The target was a glutaredoxin domain-containing protein from Ascomycota.

Target sequence: MSSAKAKAQNIIDQNGVAVFSKSYCPYCKATKELLSKSGAKFYALELDQIDDGADIQNALAEMTSQRSVPNIFINKQHIGGNSDLQALKKDDLKSKLTAASAL

Starting minibinder sequence: SDEDAGNMTDEEKKEAVMELYLELKRLIERGEITERQIRRRVARMKRKVRKHPQLIRVLEDMREDLLRLYEKVKRAQ

A model of the two together, with the target as the first chain:
Amino acid sequence: MSSAKAKAQNIIDQNGVAVFSKSYCPYCKATKELLSKSGAKFYALELDQIDDGADIQNALAEMTSQRSVPNIFINKQHIGGNSDLQALKKDDLKSKLTAASAL
Amino acid sequence: SDEDAGNMTDEEKKEAVMELYLELKRLIERGEITERQIRRRVARMKRKVRKHPQLIRVLEDMREDLLRLYEKVKRAQ
């Protein structure tokens, strides 16, 4: 397992909600706004602000077949991007956040 | 210039960077911008935020993402 893959996996494992993000991305902003509005505790890693961000993004692409940000995990499960998160019914999102101990 | 930096809050600078990303992405997807123009627009924004190292790094990452998109669109044509 590469160093970047191990780091990505650890972040996914250690946080009920993990958002791999870029600070300039409007879809990443929309994801954070939805999670905040839902009352969720979440961890966002801004890949554009860390030296190994590109390596982590490549590792996420290998792990999930998704290179794009936001790349969202809830309760260790890959949700997808902003459109996938926004498409969840409110009850389904609440259930996932509860299972993640993120409320 | 110093007046540009002094007239914008940090949040306004972040929004300007985000708006630049959206504008350049749209132009690339439409085939309406060259690689040189992408680099020039990013460089101009870097001068506007030159006293903010974190925003400089954001712009450099953004440039690389936009150039990757540019090559993808160019190959599809």

Nothing was measured experimentally, and all structures and outcomes described here were computed.

According to the prediction, swapping the binder's Glu15 to Leu and Asp65 to His made it worse at holding the target. Glu15, in helix 1, had formed a salt bridge with the target's Lys29. Asp65, in helix 3, had paired with target Lys22 and hydrogen bonded to Tyr24. Both negative charges were removed, and the variant could not be placed reliably on the target. The starting design remained the current lead.

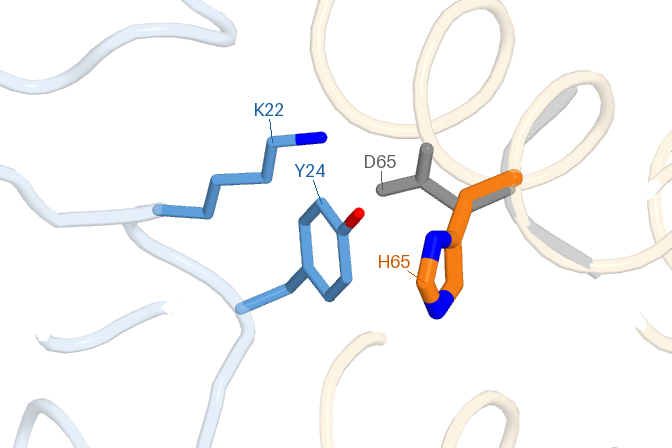
Asp65 to His, overlaid on the earlier pose near target Lys22 and Tyr24, with the old side chain gray, the new one orange and target residues blue. The close-ups each come from a single predicted structure, whose polar contacts are dashed; the discussion ignores those that don't recur across predictions.

Introducing Glu15 to Trp and Met62 to Lys gave a decline in predicted binding. Tryptophan could not replace the salt bridge to target Lys29, while lysine put a charge where Met62, in helix 3, had rested against the target's Tyr24. Either could have been costly, but no dependable pose emerged, and the variant was dropped.

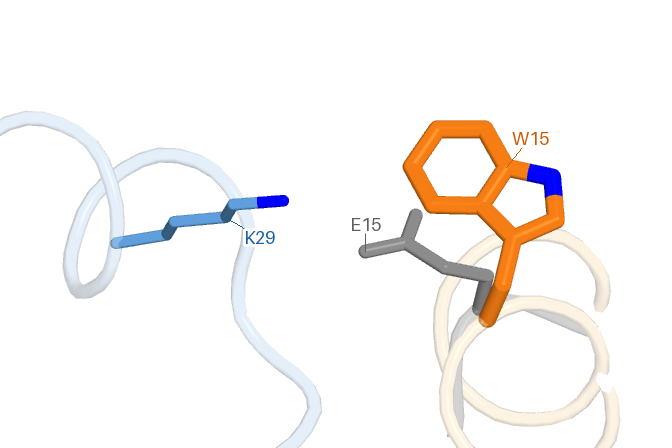
Glu15 to Trp, overlaid on the earlier pose near target Lys29.

The swaps Met18 to Val and Tyr21 to Ile seemed to hurt in the model. On helix 1, Met18 had lain against the target's Tyr24 and Lys29, and Tyr21 against its Tyr24 and Pro26. The shorter, beta-branched replacements may have failed to reach this surface, although their placement was uncertain. Neither was kept.

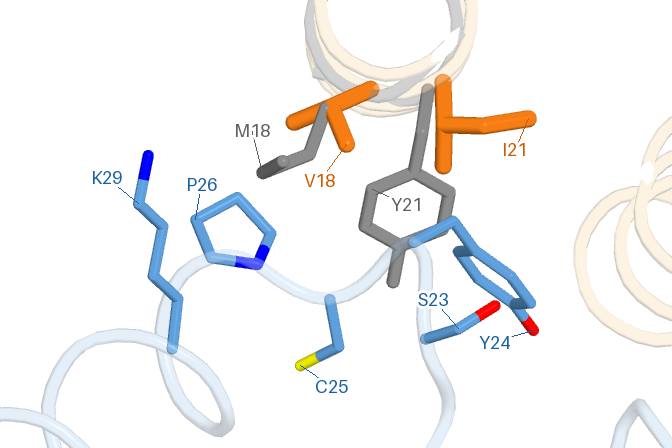
Met18 to Val and Tyr21 to Ile, overlaid on the earlier pose near target Tyr24, Pro26 and Lys29.

With Tyr21 to Leu and Leu22 to Ile, the binder was predicted to hold the target less well. Both original residues had touched the target's Pro26. The swaps preserved hydrophobic character but removed an aromatic ring and altered the branching beside it, so shape may have mattered here. The binding mode was unresolved, and the lead stood.

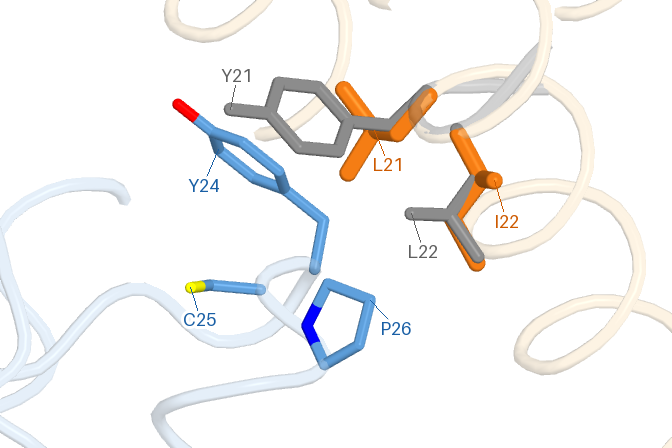
Tyr21 to Leu and Leu22 to Ile, overlaid on the earlier pose near target Tyr24, Cys25 and Pro26.

Introducing Glu15 to Asp and Asp61 to Arg lowered computed binding. The first swap shortened the acid facing target Lys29. The second reversed the charge of a helix 3 residue that had formed a salt bridge with the target's Lys22, hydrogen bonded to its Tyr24 and touched its Asp48. Repulsion from Lys22 was plausible, but the swaps were not separated and the pose was unreliable. Both were discarded.

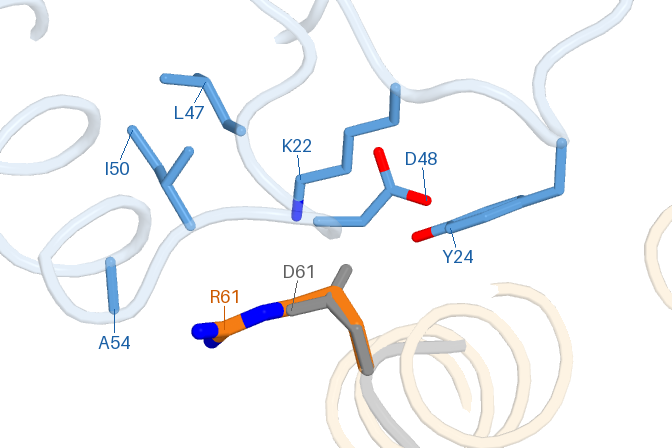
Asp61 to Arg, overlaid on the earlier pose near target Lys22, Tyr24 and Asp48.

The Tyr21 to His swap appeared to harm predicted binding. Made alone, it showed that this position mattered in the model. Histidine's smaller, more polar ring probably covered the target's Tyr24 and Pro26 less well, though no trustworthy complex was obtained to confirm this. Tyr21 was retained.

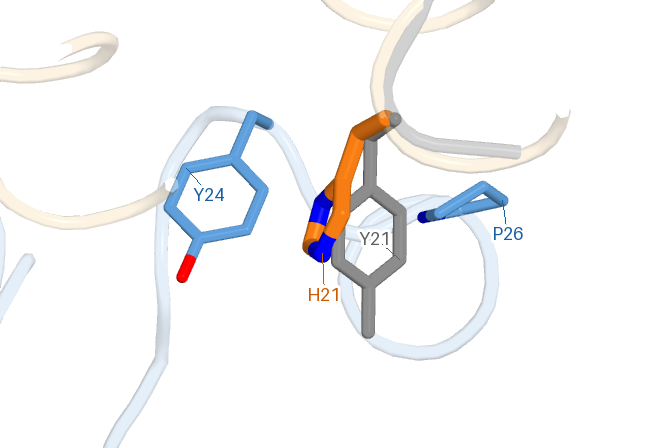
Tyr21 to His, overlaid on the earlier pose near target Tyr24 and Pro26.

The prediction was that Arg57 to Lys with Asp65 to Glu weakened the binder's hold. Arg57, in helix 3, had only grazed the target's Asp48 and Gln49, whereas Asp65 had bonded to its Lys22 and Tyr24. Both swaps conserved charge, which suggested that length or geometry also counted. The model did not settle on a placement, and the starting design stayed in the lead.

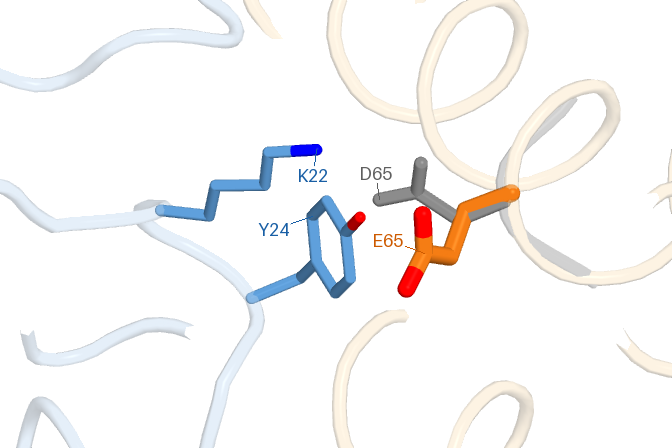
Asp65 to Glu, overlaid on the earlier pose near target Lys22 and Tyr24.

Introducing Val58 to Met and Met62 to Ile brought an improvement in predicted binding. Both helix 3 positions still met the target's Tyr24, and Met58 also reached its Ser23. Nearby, the binder's Gln54 and Arg57 gained hydrogen bonds to target Gln49, each involving backbone atoms, and Arg57 settled against that residue. Meanwhile, Glu15 lost its salt bridge, and Asp65 lost its bonds to target Lys22 and Tyr24. The new contacts around Gln49 apparently outweighed these losses, although neither swap could be credited alone. This variant became the current lead.

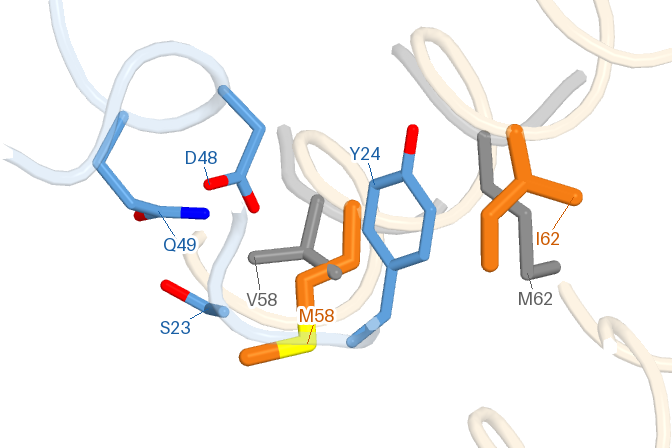
Val58 to Met and Met62 to Ile beside target Ser23, Tyr24, Asp48 and Gln49.

The swaps Lys14 to Tyr and Arg57 to Lys seemed to hurt predicted binding severely. Lys14, in helix 1, had merely brushed the target's Ser23. Arg57, however, now lay against target Gln49, hydrogen bonded to its backbone and formed a salt bridge with Asp51. Lysine may have been unable to span these partners as the broad guanidinium group did, but the bulk of Tyr14 could also have interfered. The pose was indeterminate, and the variant was set aside.

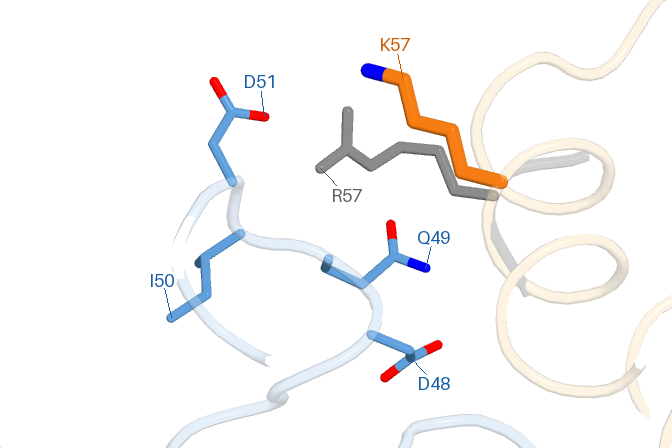
Arg57 to Lys, overlaid on the earlier pose near target Asp48, Gln49 and Asp51.

According to the model, Asp65 to Glu with Arg68 to Gly left the binder far worse at holding the target. Asp65 had only marginal contact with target Lys22 and Tyr24 in the current lead, and Arg68 touched the target's Arg67 despite their like charges. Glycine removed that possible repulsion, but also removed the contact and may have destabilized helix 3. No credible arrangement was found, and the lead was unchanged.

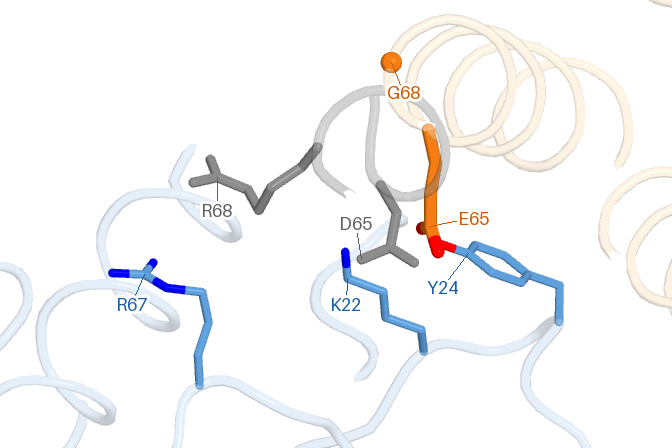
Asp65 to Glu and Arg68 to Gly near target Lys22, Tyr24 and Arg67.

Introducing Lys13 to Leu and Ile62 to Met improved computed binding. Position 13, in helix 1, had no consistent contact with the target before or after. Position 62 regained its original methionine and continued to lie against the target's Tyr24. The contacts did not explain the gain, although it raised the possibility that Ile62 had contributed little earlier. The variant, carrying Leu13 and Met58, became the current lead.

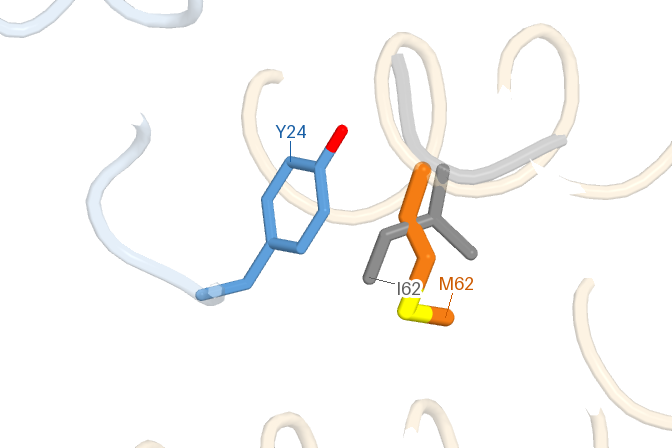
Ile62 to Met beside target Tyr24.

The swaps Tyr21 to Trp and Arg57 to Leu appeared to do considerable harm in the prediction. Tryptophan placed a larger ring where tyrosine had fitted against the target's Tyr24 and Pro26. Leucine removed the charge that had paired with target Asp51, and shortened the side chain lying along Gln49. Crowding, the lost salt bridge or both may have been responsible. The complex could not be modelled with confidence, and neither swap was adopted.

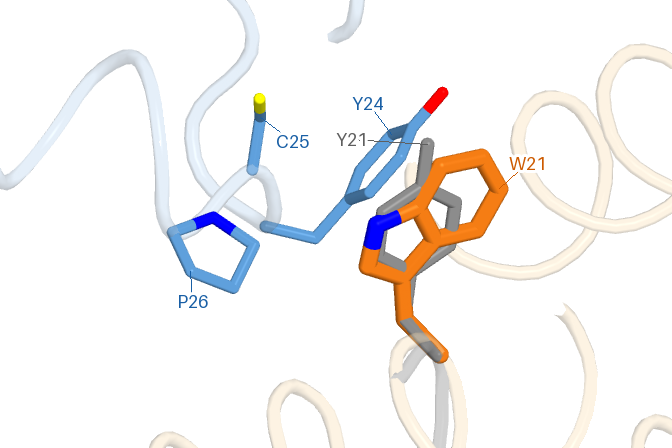
Tyr21 to Trp, overlaid on the earlier pose near target Tyr24, Cys25 and Pro26.

By the prediction, Met58 to Ser made the binder far better at holding the target. Methionine had offered only nonpolar contact with the target's Ser23 and Tyr24. Serine stayed against Tyr24 and formed hydrogen bonds with target Ser23, Asp48 and Gln49. This site thus seemed to suit a small hydroxyl side chain, which could fit close to the surface and satisfy polar groups as neither valine nor methionine could. The gain belonged to this swap alone, and the variant became the current lead.

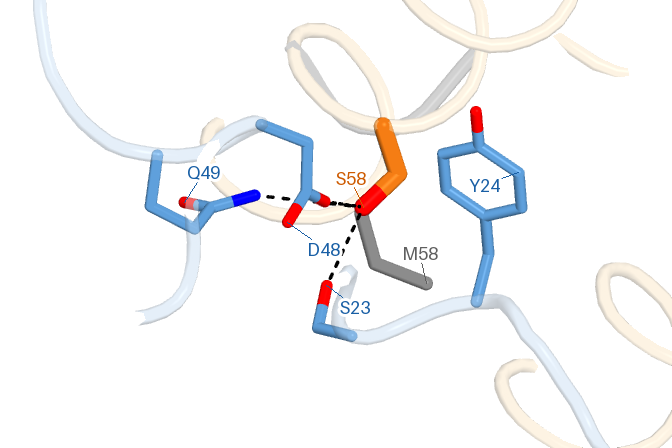
Met58 to Ser beside target Ser23, Tyr24, Asp48 and Gln49.

Introducing Asp61 to Leu and Met62 to Asn produced a steep decline in predicted binding. Asp61 had nestled among the target's Lys22, Tyr24 and Asp48, with a salt bridge to the lysine and a hydrogen bond to the tyrosine. Leucine could form neither. Asparagine, in turn, put a short polar group where Met62 had covered Tyr24. Both replacements therefore looked chemically mismatched, though no firm pose was available. The lead was kept.

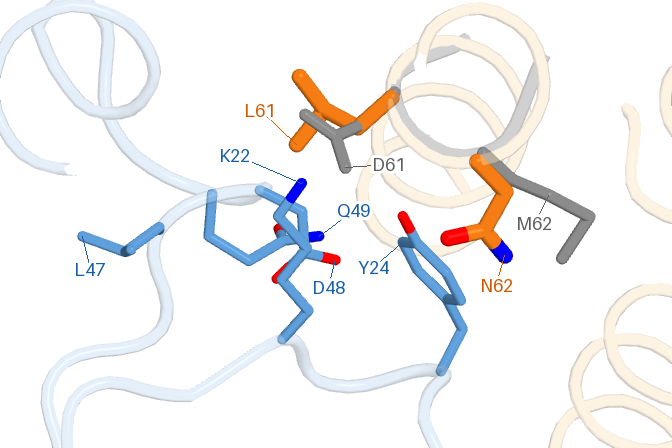
Asp61 to Leu and Met62 to Asn, overlaid on the earlier pose near target Lys22, Tyr24 and Asp48.

The Leu22 to Phe swap seemed to hurt modelled binding greatly. Phenylalanine still touched the target's Pro26, as leucine had. Elsewhere, the binder's Arg57 gained contact with target Ile50, while Ser58 lost contact with Tyr24. The larger ring may have shifted the binder's seating, though these modest differences did not fully account for so large a loss. Leu22 was retained.

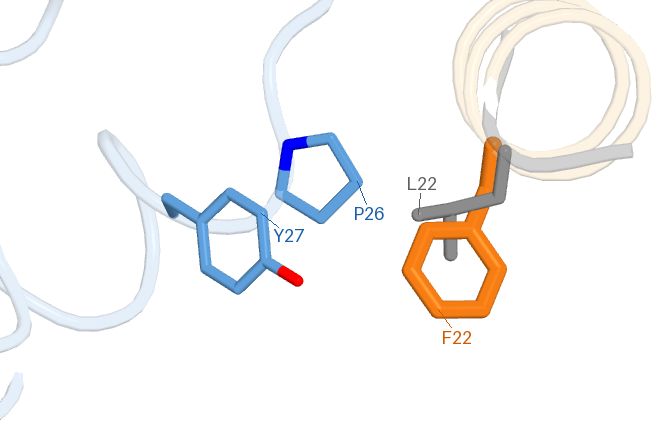
Leu22 to Phe beside target Pro26 and Tyr27.

With Tyr21 to Met and Gln54 to Leu, the binder was expected to hold the target far less well. Methionine still reached the target's Tyr24 and Pro26, but without a flat aromatic face. Gln54, in helix 3, had lain against target Gln49 and made a backbone hydrogen bond with it, whereas leucine lost the bond and scarcely made contact. Either swap could have caused the decline, and the variant was not carried forward.

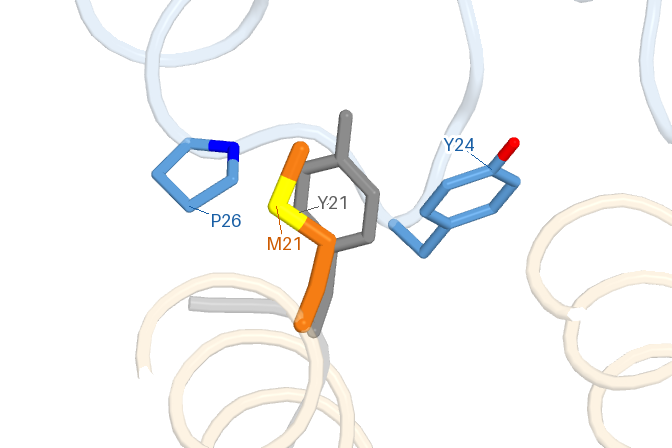
Tyr21 to Met beside target Tyr24 and Pro26.

The best design overall was the lead obtained with Met58 to Ser. It differed from the start by Lys13 to Leu and Val58 to Ser, was predicted to bind far better, and had a confidently modelled interface.

Final sequence: SDEDAGNMTDEELKEAVMELYLELKRLIERGEITERQIRRRVARMKRKVRKHPQLIRSLEDMREDLLRLYEKVKRAQ

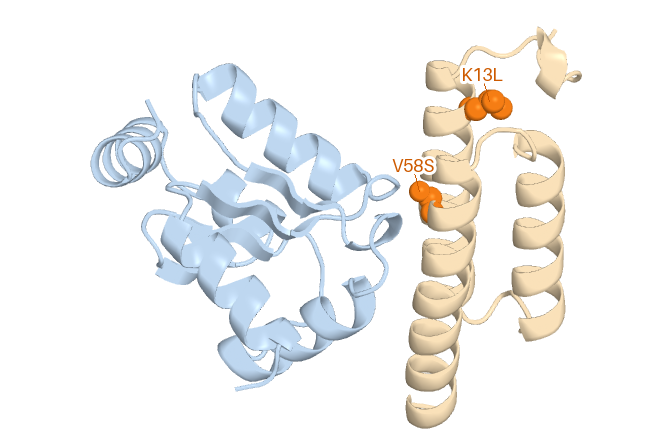
The final complex, with the target pale blue, the binder pale orange and the side chains that differ from the start as orange spheres.

The predictions favored a binder that surrounded the target's Tyr24 and Pro26 with closely fitting, largely nonpolar side chains: Met18, Tyr21 and Leu22 from helix 1, and Met62 from helix 3. Beside this patch, they favored polar partners. These were a small hydroxyl at position 58 for target Ser23, Asp48 and Gln49, an acid at 61 for target Lys22 and Tyr24, glutamine at 54 for target Gln49, and arginine at 57 for target Gln49 and Asp51. Ser58 had the clearest support, since many other preferences rested on paired swaps. The starting salt bridges of Glu15 and Asp65 could be lost, although no variant replacing either residue improved.

The model disfavored histidine at 21 and phenylalanine at 22, each tested alone. Paired swaps also argued against any other replacement tried for Tyr21 or Arg57, shortening Met18, losing the acid at 61, a polar or charged residue at 62, leucine at 54 and glycine at 68.